# Substitutions in an antibody Fv designed against Rpo4

Target, DNA-directed RNA polymerase subunit Rpo4: MVTSSEQSGKIISLVEAKNILKKISKERKELLYEQKIALEHAEAFAKLSAKQTKGLIAELMKLDHVEEIHAYKITDILPKNEDDVKAIFAKERYTPNDKEVKNILEIVNKYSLE

Starting Fv, with heavy chain (HC) and light chain (LC) each numbered sequentially: VH: EVQLVQSGAEVKKPGASVKVSCKASGYTYTSIYLYWVRQAPGQGLEWIGEIFGDNDYRNFNEKFKSRATLTVDTSTSTAYLELSSLRSEDTAVYYCARMKKDPYWGQGTLVTVSS VL: DIQMTQSPSSLSASVGDRVTITCKASQNVGIFLAWFQQKPGKAPKGLIYSATSLSSGVPSRFSGSGSGTDFTLTISSLQPEDFATYYCQQYGYGRSTFGQGTKVEIK

Computed backbone of the complex, before any changes:
Amino acid sequence: MVTSSEQSGKIISLVEAKNILKKISKERKELLYEQKIALEHAEAFAKLSAKQTKGLIAELMKLDHVEEIHAYKITDILPKNEDDVKAIFAKERYTPNDKEVKNILEIVNKYSLE
Amino acid sequence: EVQLVQSGAEVKKPGASVKVSCKASGYTYTSIYLYWVRQAPGQGLEWIGEIFGDNDYRNFNEKFKSRATLTVDTSTSTAYLELSSLRSEDTAVYYCARMKKDPYWGQGTLVTVSS
Amino acid sequence: DIQMTQSPSSLSASVGDRVTITCKASQNVGIFLAWFQQKPGKAPKGLIYSATSLSSGVPSRFSGSGSGTDFTLTISSLQPEDFATYYCQQYGYGRSTFGQGTKVEIK
Repeated sequence: MVTSSEQSGKIISLVEAKNILKKISKERKELLYEQKIALEHAEAFAKLSAKQTKGLIAELMKLDHVEEIHAYKITDILPKNEDDVKAIFAKERYTPNDKEVKNILEIVNKYSLE
Repeated sequence: EVQLVQSGAEVKKPGASVKVSCKASGYTYTSIYLYWVRQAPGQGLEWIGEIFGDNDYRNFNEKFKSRATLTVDTSTSTAYLELSSLRSEDTAVYYCARMKKDPYWGQGTLVTVSS
Repeated sequence: DIQMTQSPSSLSASVGDRVTITCKASQNVGIFLAWFQQKPGKAPKGLIYSATSLSSGVPSRFSGSGSGTDFTLTISSLQPEDFATYYCQQYGYGRSTFGQGTKVEIK
């Protein structure tokens, strides 16, 4: 469901998509069917608050090898182990080494531990 | 090549505010990640805070949190630090800096606070 | 806040000497540590980022090592242009902080 447009140069997270759709609904505008489906998907899968999402993206982008599209993917997925991180990059031209994978997980774990 | 060009020196009275600009050029990526540092005469470097413009993320040194405002105008690639309620101990050179791969620093902006 | 403690606060050395400056973080900062050189009246210049990575245009006599809490900047053979103050900075988890600086003076 939720997609990032690689051509537009603007990427949004599941949490941002949720907040946008909720704002449209609050303005007493009827959501289109596709928008209703997108909102239901975002509510089911977005695990972090908007503030947490912004912080995680910013921290991930401090890593030299992490670009904006990667930070958004990682934040939407919240990988739990090294194999999950590697899977996120499986079709990318860049492949993180073991140290880089661990650095990503250390950052993510700060936000996903409860 | 990335360049960070800051606004010129300022002289302010206690209680006033100052707004320092930092214009980035040579960026090929749309987001601006910048942090601000100051250096009082004869002193070391003091981190003020950081901003990631695309998602409105900000993080501050607690010392400055109540007086500092960080903003970005992405259309002009310019970041701003505004520091309010100035005191004489705020006299310093203020730097903007970027940290991704190679660190780049602006040339510095001297702010002098005196009565 | 994470405190960054540099050692020594100052040192005197001769051209050709091996110089070592240490930086200790009060908490684990992972690899998010940078080293800067600053000469009087100038903006700081980046030397090392990500604890060990040499910044562009920096001579290979500079190297960084360490991770977590203990970090070292090494100048393998001190040159006359290396007379400066050196700072470490953590820039990772939470609020960034600088060490107090190490002034390197020529004997």

All structures and outcomes here were computed rather than measured, with each substitution's effect inferred from a predicted complex.

## Trial 1: Lysine at HC 50, isoleucine at LC 49

With lysine in place of HC Glu50 and isoleucine in place of LC Tyr49, the predicted interface was worse than that of the starting design, which remained the current lead. Glu50, in CDR-H2, had lain at the edge of target Lys62, and framework residue Tyr49 had rested against target Asp64. The variant could not be placed reliably, but setting one lysine beside another may have introduced repulsion.

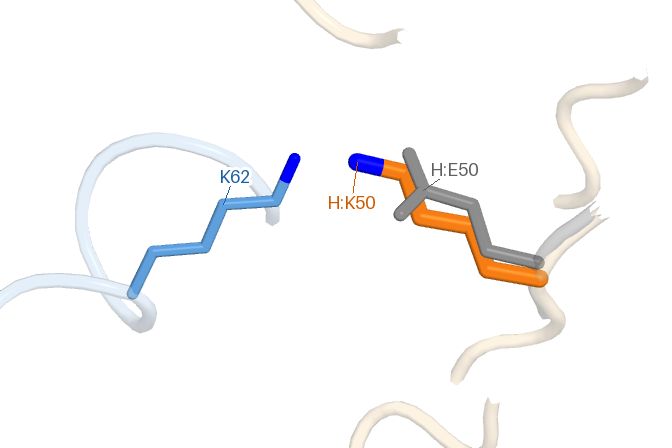
Lysine in place of HC Glu50 near target Lys62, overlaid on the earlier pose, with the old side chain gray, the new one orange and the target blue. Each close-up shows one of several predicted models, with close polar atoms joined by dashes; the text follows the consensus of the predictions, so the two can differ.

## Trial 2: Valine at HC 52, lysine at HC 54

Our calculations indicated that valine in place of HC Phe52, together with lysine in place of HC Asp54, favored complex formation. In CDR-H2, Phe52 had covered target Ala58 and Met61, whereas the smaller valine retained only Ala58. Asp54 had sat close to the similarly charged target Glu68. Lysine only grazed that glutamate, so any benefit from it probably came from removing repulsion. Both substitutions entered the current lead.

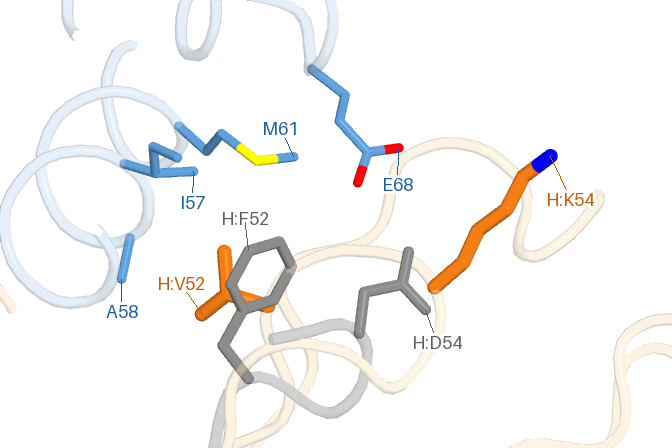
Valine in place of HC Phe52 and lysine in place of HC Asp54, with target Ile57, Ala58, Met61 and Glu68.

## Trial 3: Tyrosine at HC 50, phenylalanine at LC 49

A variant with tyrosine in place of HC Glu50 and phenylalanine in place of LC Tyr49 was predicted to bind more loosely than the current lead. Glu50 now formed a salt bridge with target Lys62, while tyrosine merely brushed that residue and target Glu59. Phenylalanine preserved the packing against target Asp64. The lost charge pair was the likelier cost, despite new backbone hydrogen bonds elsewhere, and the variant was dropped.

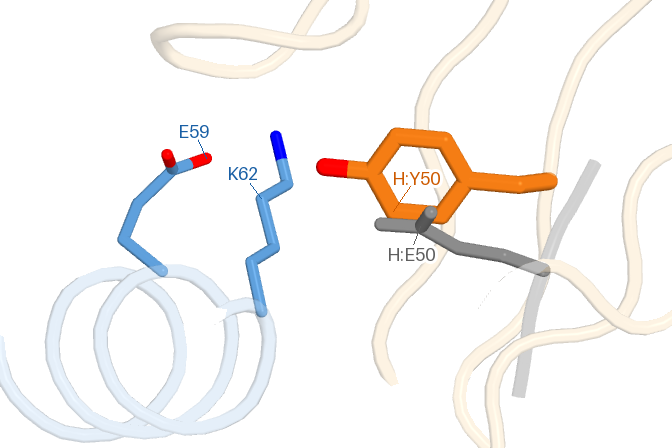
Tyrosine in place of HC Glu50, with target Glu59 and Lys62.

## Trial 4: Lysine at HC 33, glutamate at HC 56

Lysine in place of HC Tyr33 and glutamate in place of HC Asp56 left the modelled hold on the target far looser, and neither was kept. Tyr33, in CDR-H1, had lain against target Lys62, whereas Asp56 had made no consistent contact. No dependable pose emerged, although a second positive charge near target Lys62 was again a plausible liability.

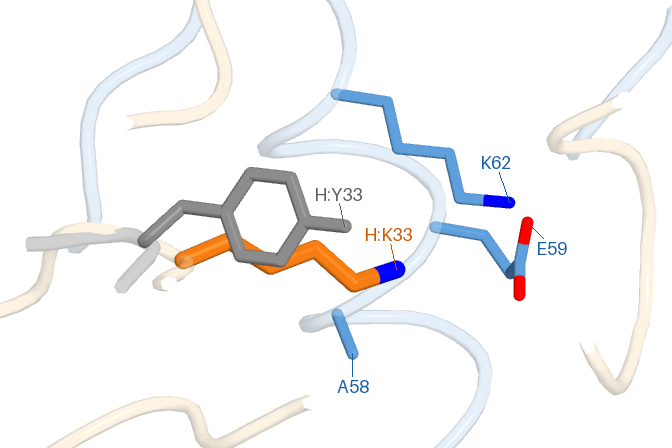
Lysine in place of HC Tyr33, with target Ala58, Glu59 and Lys62.

## Trial 5: Phenylalanine at HC 30, serine at HC 57, tryptophan at LC 49, threonine at LC 92

With phenylalanine in place of HC Thr30, serine in place of HC Tyr57, tryptophan in place of LC Tyr49 and threonine in place of LC Gly92, the binder was predicted to hold the target less firmly. The Tyr57 ring in CDR-H2 had packed against target Lys54 and Ile57, but serine scarcely reached target Lys54. Phenylalanine lost a marginal contact with target Glu68, tryptophan stayed against target Asp64, and threonine gained a backbone hydrogen bond with target Lys62. Lost ring packing may have outweighed that gain, and the current lead stood.

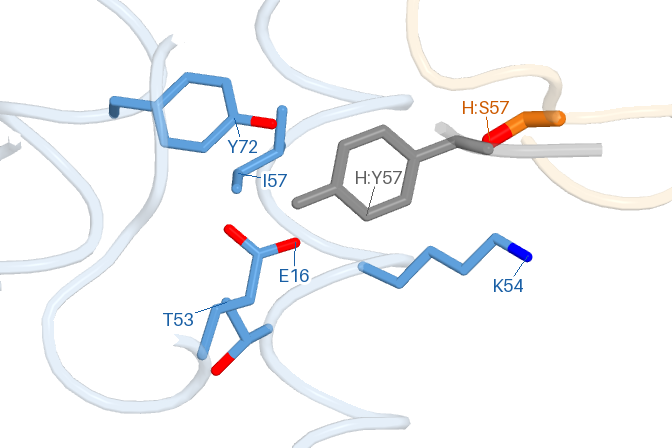
Serine in place of HC Tyr57, with target Glu16, Thr53, Lys54, Ile57 and Tyr72.

## Trial 6: Arginine at HC 57, serine at LC 31

The interface computed for arginine in place of HC Tyr57 and serine in place of LC Ile31 was far worse than the current lead's, and the pair was discarded. Arginine put a positive charge where a ring had met target Lys54, and serine removed a nonpolar CDR-L1 side chain bordering target Leu63 and Asn103. Either could have mattered, but the pose was too uncertain to tell.

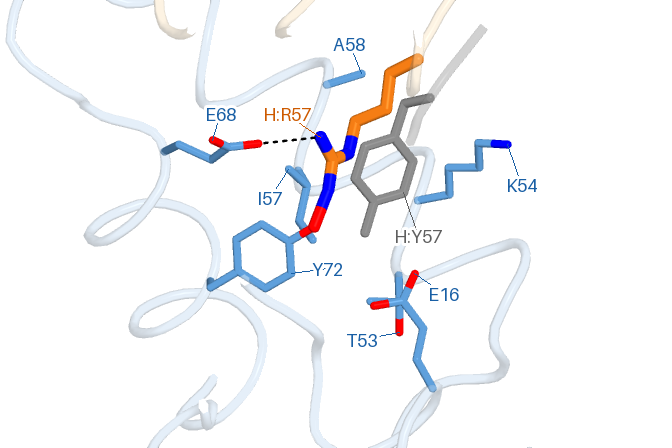
Arginine in place of HC Tyr57, with target Glu16, Thr53, Lys54, Ile57, Ala58, Glu68 and Tyr72.

## Trial 7: Tyrosine at HC 32, methionines at HC 57 and 100, lysine at LC 50

This trial combined tyrosine in place of HC Ile32, methionine in place of both HC Tyr57 and HC Lys100, and lysine in place of LC Ser50. Calculations indicated that the set strongly disfavored complex formation, and it was rejected without yielding a reliable pose. Lys100, in CDR-H3, had hydrogen-bonded to the backbone of target Met61, Leu63 and Val66, where a helix gives way to a loop. An ammonium group suits such backbone carbonyls, and methionine offers no equivalent. The Tyr57 ring was also lost, while Ile32 and Ser50 had made only slight contacts.

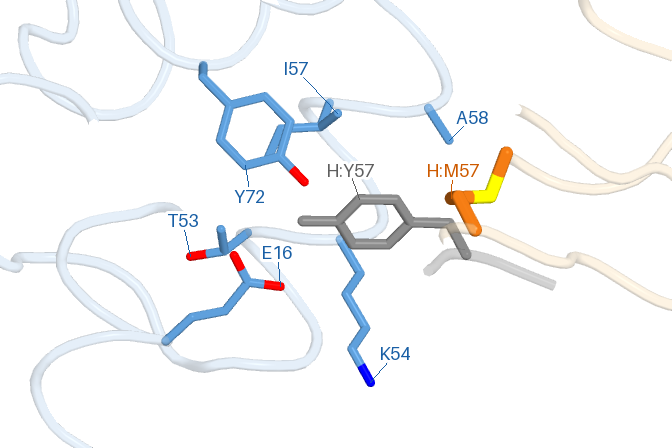
Methionine in place of HC Tyr57, overlaid on the earlier pose, with target Glu16, Thr53, Lys54, Ile57, Ala58 and Tyr72.

## Trial 8: Serine at HC 103, arginine at LC 49

With serine in place of HC Pro103 and arginine in place of LC Tyr49, the Fv was predicted to bind more tightly. Arginine kept tyrosine's packing against target Asp64 and added a salt bridge to this acidic loop residue. HC Lys101 also gained a salt bridge, to target Glu67. Neither residue at HC 103 made steady contact, although serine could have acted through the shape of CDR-H3. Both substitutions joined the current lead.

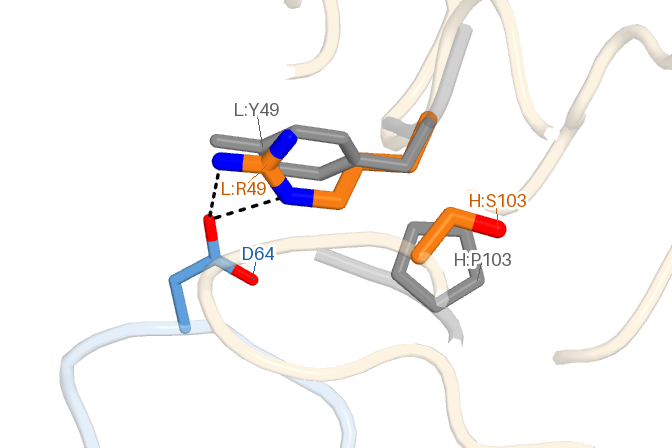
Arginine in place of LC Tyr49 and serine in place of HC Pro103, with target Asp64.

## Trial 9: Phenylalanine at LC 31, lysine at LC 94

Phenylalanine in place of LC Ile31 and lysine in place of LC Gly94 loosened the predicted hold, so the current lead was retained. Isoleucine had packed against target Asn103, and the ring extended this to target Leu63 and Glu106. Position 94 made no steady contact either way, while HC Lys54 lost a backbone hydrogen bond with target Glu68. These contacts did not clearly explain the result.

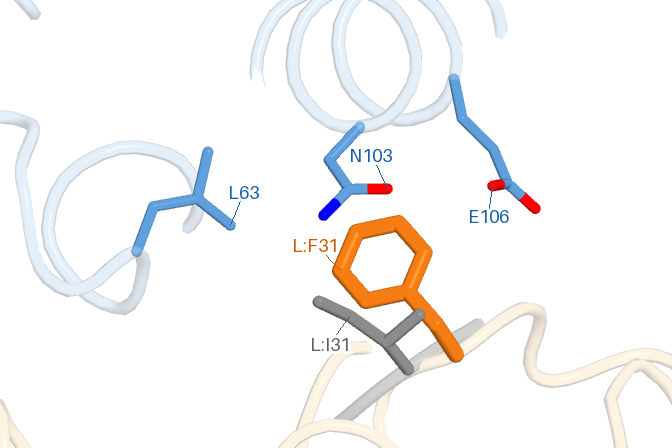
Phenylalanine in place of LC Ile31, with target Leu63, Asn103 and Glu106.

## Trial 10: Leucine at HC 53, phenylalanine at LC 91

With leucine in place of HC Gly53 and phenylalanine in place of LC Tyr91, the modelled binder held the target far less firmly and was set aside. Gly53 had lain near target Met61 and Glu68, where leucine may have lacked room. Tyr91, in CDR-L3, had met target Lys62 through packing and a backbone hydrogen bond, and phenylalanine removed only its hydroxyl. With no trustworthy pose, the cause remained open.

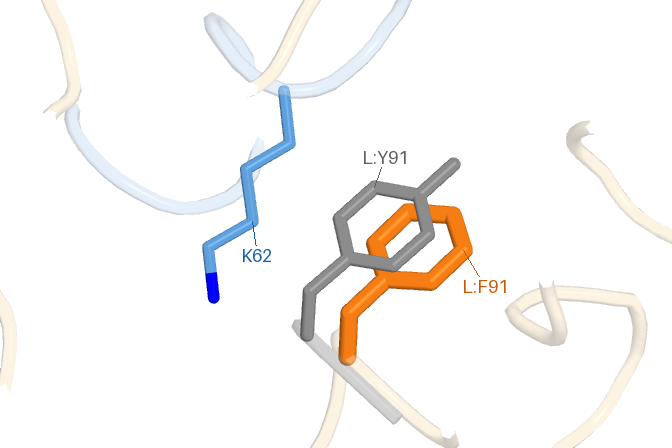
Phenylalanine in place of LC Tyr91, with target Lys62.

## Trial 11: Phenylalanine at HC 29, tyrosine at HC 32, isoleucine at HC 99, tyrosine at LC 49

Phenylalanine in place of HC Tyr29, tyrosine in place of HC Ile32, isoleucine in place of HC Met99 and tyrosine in place of LC Arg49 gave a far worse predicted interface, and none was kept. Restoring LC Tyr49 removed the charge that had paired with target Asp64. Earlier leads had tolerated that tyrosine, however, so the failure to find a convincing pose probably also involved the HC substitutions, although those positions had made little or no target contact.

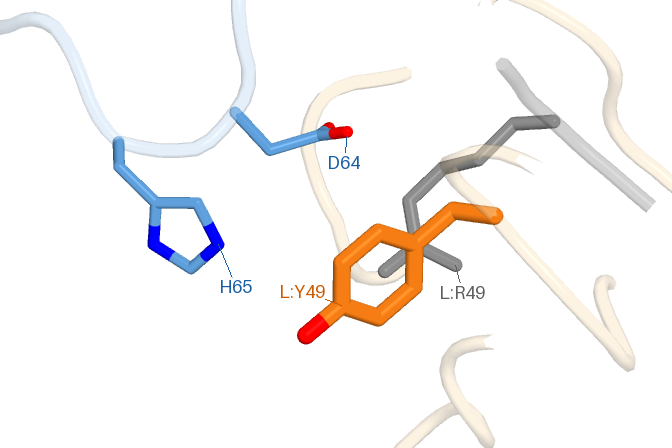
Tyrosine in place of LC Arg49, with target Asp64 and His65.

## Trial 12: Phenylalanine at HC 57, lysine at LC 49, tyrosine at LC 52, leucine at LC 91

Calculations indicated that phenylalanine in place of HC Tyr57, lysine in place of LC Arg49, tyrosine in place of LC Thr52 and leucine in place of LC Tyr91 together strongly disfavored complex formation. Phenylalanine still covered target Lys54 and Ala58, lysine kept the salt bridge to target Asp64, and the new tyrosine packed against target Lys99. Leucine, however, lost the hydrogen bond and most of the contact with target Lys62. LC Phe32 also left target Glu59 and Lys62, and HC Lys101 lost its salt bridge. Disruption around target Lys62 seemed a likely cause, and the current lead stood.

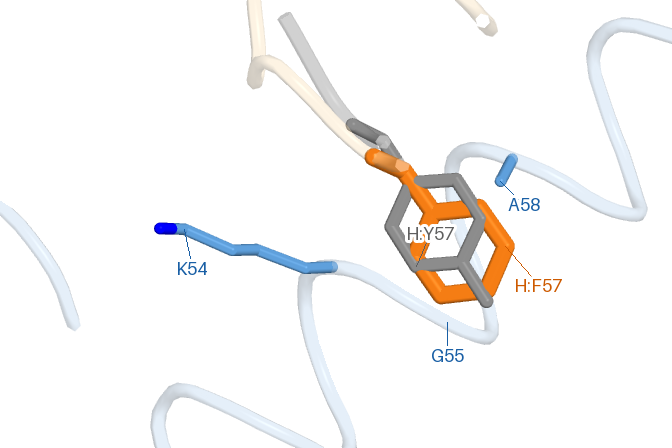
Phenylalanine in place of HC Tyr57, with target Lys54, Gly55 and Ala58.

## Trial 13: Histidine at HC 30, glutamate at LC 91

A variant with histidine in place of HC Thr30 and glutamate in place of LC Tyr91 was expected to bind far more loosely and was discarded. Histidine only skimmed target Glu67. Glutamate kept the backbone hydrogen bond with target Lys62 but lost the packing and formed no salt bridge. LC Phe32 again left target Glu59 and Lys62, suggesting that an opposite charge could not replace tyrosine's fit.

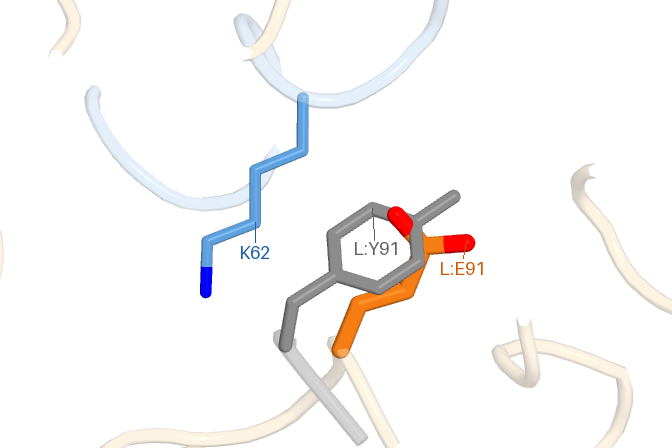
Glutamate in place of LC Tyr91, with target Lys62.

## Trial 14: Lysine at HC 31, phenylalanine at HC 50, asparagine at HC 54, glutamate at LC 31

Lysine in place of HC Ser31, phenylalanine in place of HC Glu50, asparagine in place of HC Lys54 and glutamate in place of LC Ile31 left the computed hold far looser, and all were rejected. The pose shifted. Phenylalanine reduced the salt bridge with target Lys62 to packing, and HC Ser31's hydrogen bond to target Glu67 disappeared, as did HC Lys101's salt bridge. Asparagine still hydrogen-bonded to target Glu68, but glutamate made only glancing contact with target Lys99 and Asn103. The polar losses probably added up.

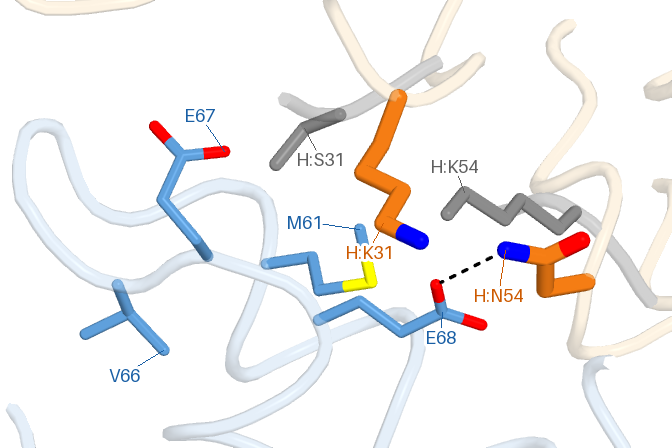
Asparagine in place of HC Lys54 and lysine in place of HC Ser31, with target Met61, Val66, Glu67 and Glu68.

## Trial 15: Alanines at HC 33 and LC 30, phenylalanine at LC 31, isoleucine at LC 32

With alanine in place of both HC Tyr33 and LC Gly30, phenylalanine in place of LC Ile31 and isoleucine in place of LC Phe32, the binder was predicted to hold the target more firmly, and it became the current lead. The pose shifted, and CDR-L1 settled along the target's C-terminal helix. LC Ala30 met target Glu106, while Phe31 packed against target Lys99 and Lys102 and made a backbone hydrogen bond with target Asn103. Ile32 kept target Leu63 and Ile107, exchanging Glu59 and Lys62 for Asn103.

HC Ala33 gave up contact with target Lys62, so that ring was dispensable here, and HC Lys54 gained a salt bridge to target Glu68. LC Phe31 had been part of a weaker variant in trial 9, so its value may have depended on the substitutions accompanying it.

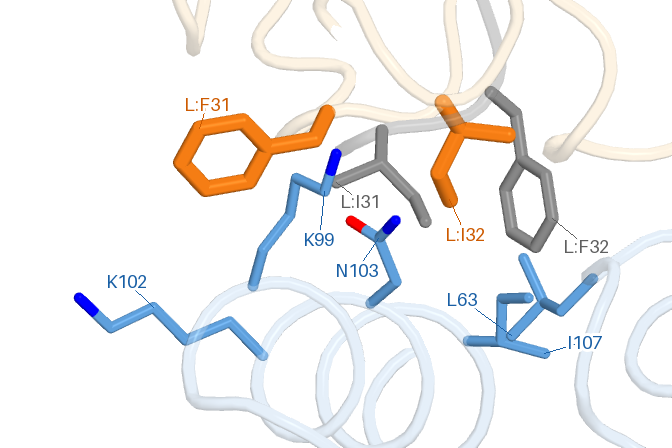
Isoleucine in place of LC Phe32 and phenylalanine in place of LC Ile31, with target Leu63, Lys99, Lys102, Asn103 and Ile107 and the previous binder overlaid on the variant's pose.

## The final design and the target's preferences

The best design carried the substitutions of trials 2, 8 and 15. Its interface was modelled with confidence and predicted to be far better than the starting one.

Final Fv: VH: EVQLVQSGAEVKKPGASVKVSCKASGYTYTSIALYWVRQAPGQGLEWIGEIVGKNDYRNFNEKFKSRATLTVDTSTSTAYLELSSLRSEDTAVYYCARMKKDSYWGQGTLVTVSS VL: DIQMTQSPSSLSASVGDRVTITCKASQNVAFILAWFQQKPGKAPKGLIRSATSLSSGVPSRFSGSGSGTDFTLTISSLQPEDFATYYCQQYGYGRSTFGQGTKVEIK

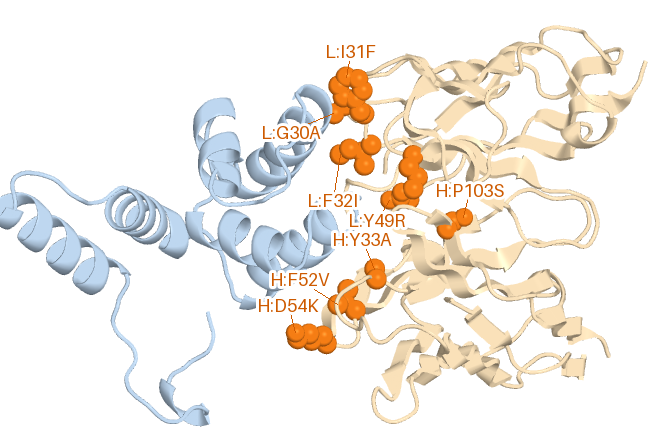
The whole final complex, with the target pale blue, the binder pale orange and side chains that differ from the start as orange spheres.

The predictions favored positive side chains along the target's acidic stretch: LC Arg49 at Asp64, HC Lys101 at Glu67 and HC Lys54 at Glu68, with HC Lys100 bonding to the adjacent backbone. Target Lys62 was best served by a carboxylate at HC 50 and tyrosine packing from LC 91. HC Tyr57 covered target Lys54, Gly55 and Ala58. The target's C-terminal helix suited nonpolar residues at LC 30 to 32, supported by hydrogen bonds from LC Ser50, Thr52 and Ser53 to Lys99 and from LC Tyr93 to Glu106 and Lys110.

The predictions argued against an acid near target Glu68, added positive charge near target Lys62, and replacing HC Glu50, HC Tyr57, HC Lys100 or LC Tyr91. Because every trial changed several residues, these preferences remained inferences from combinations.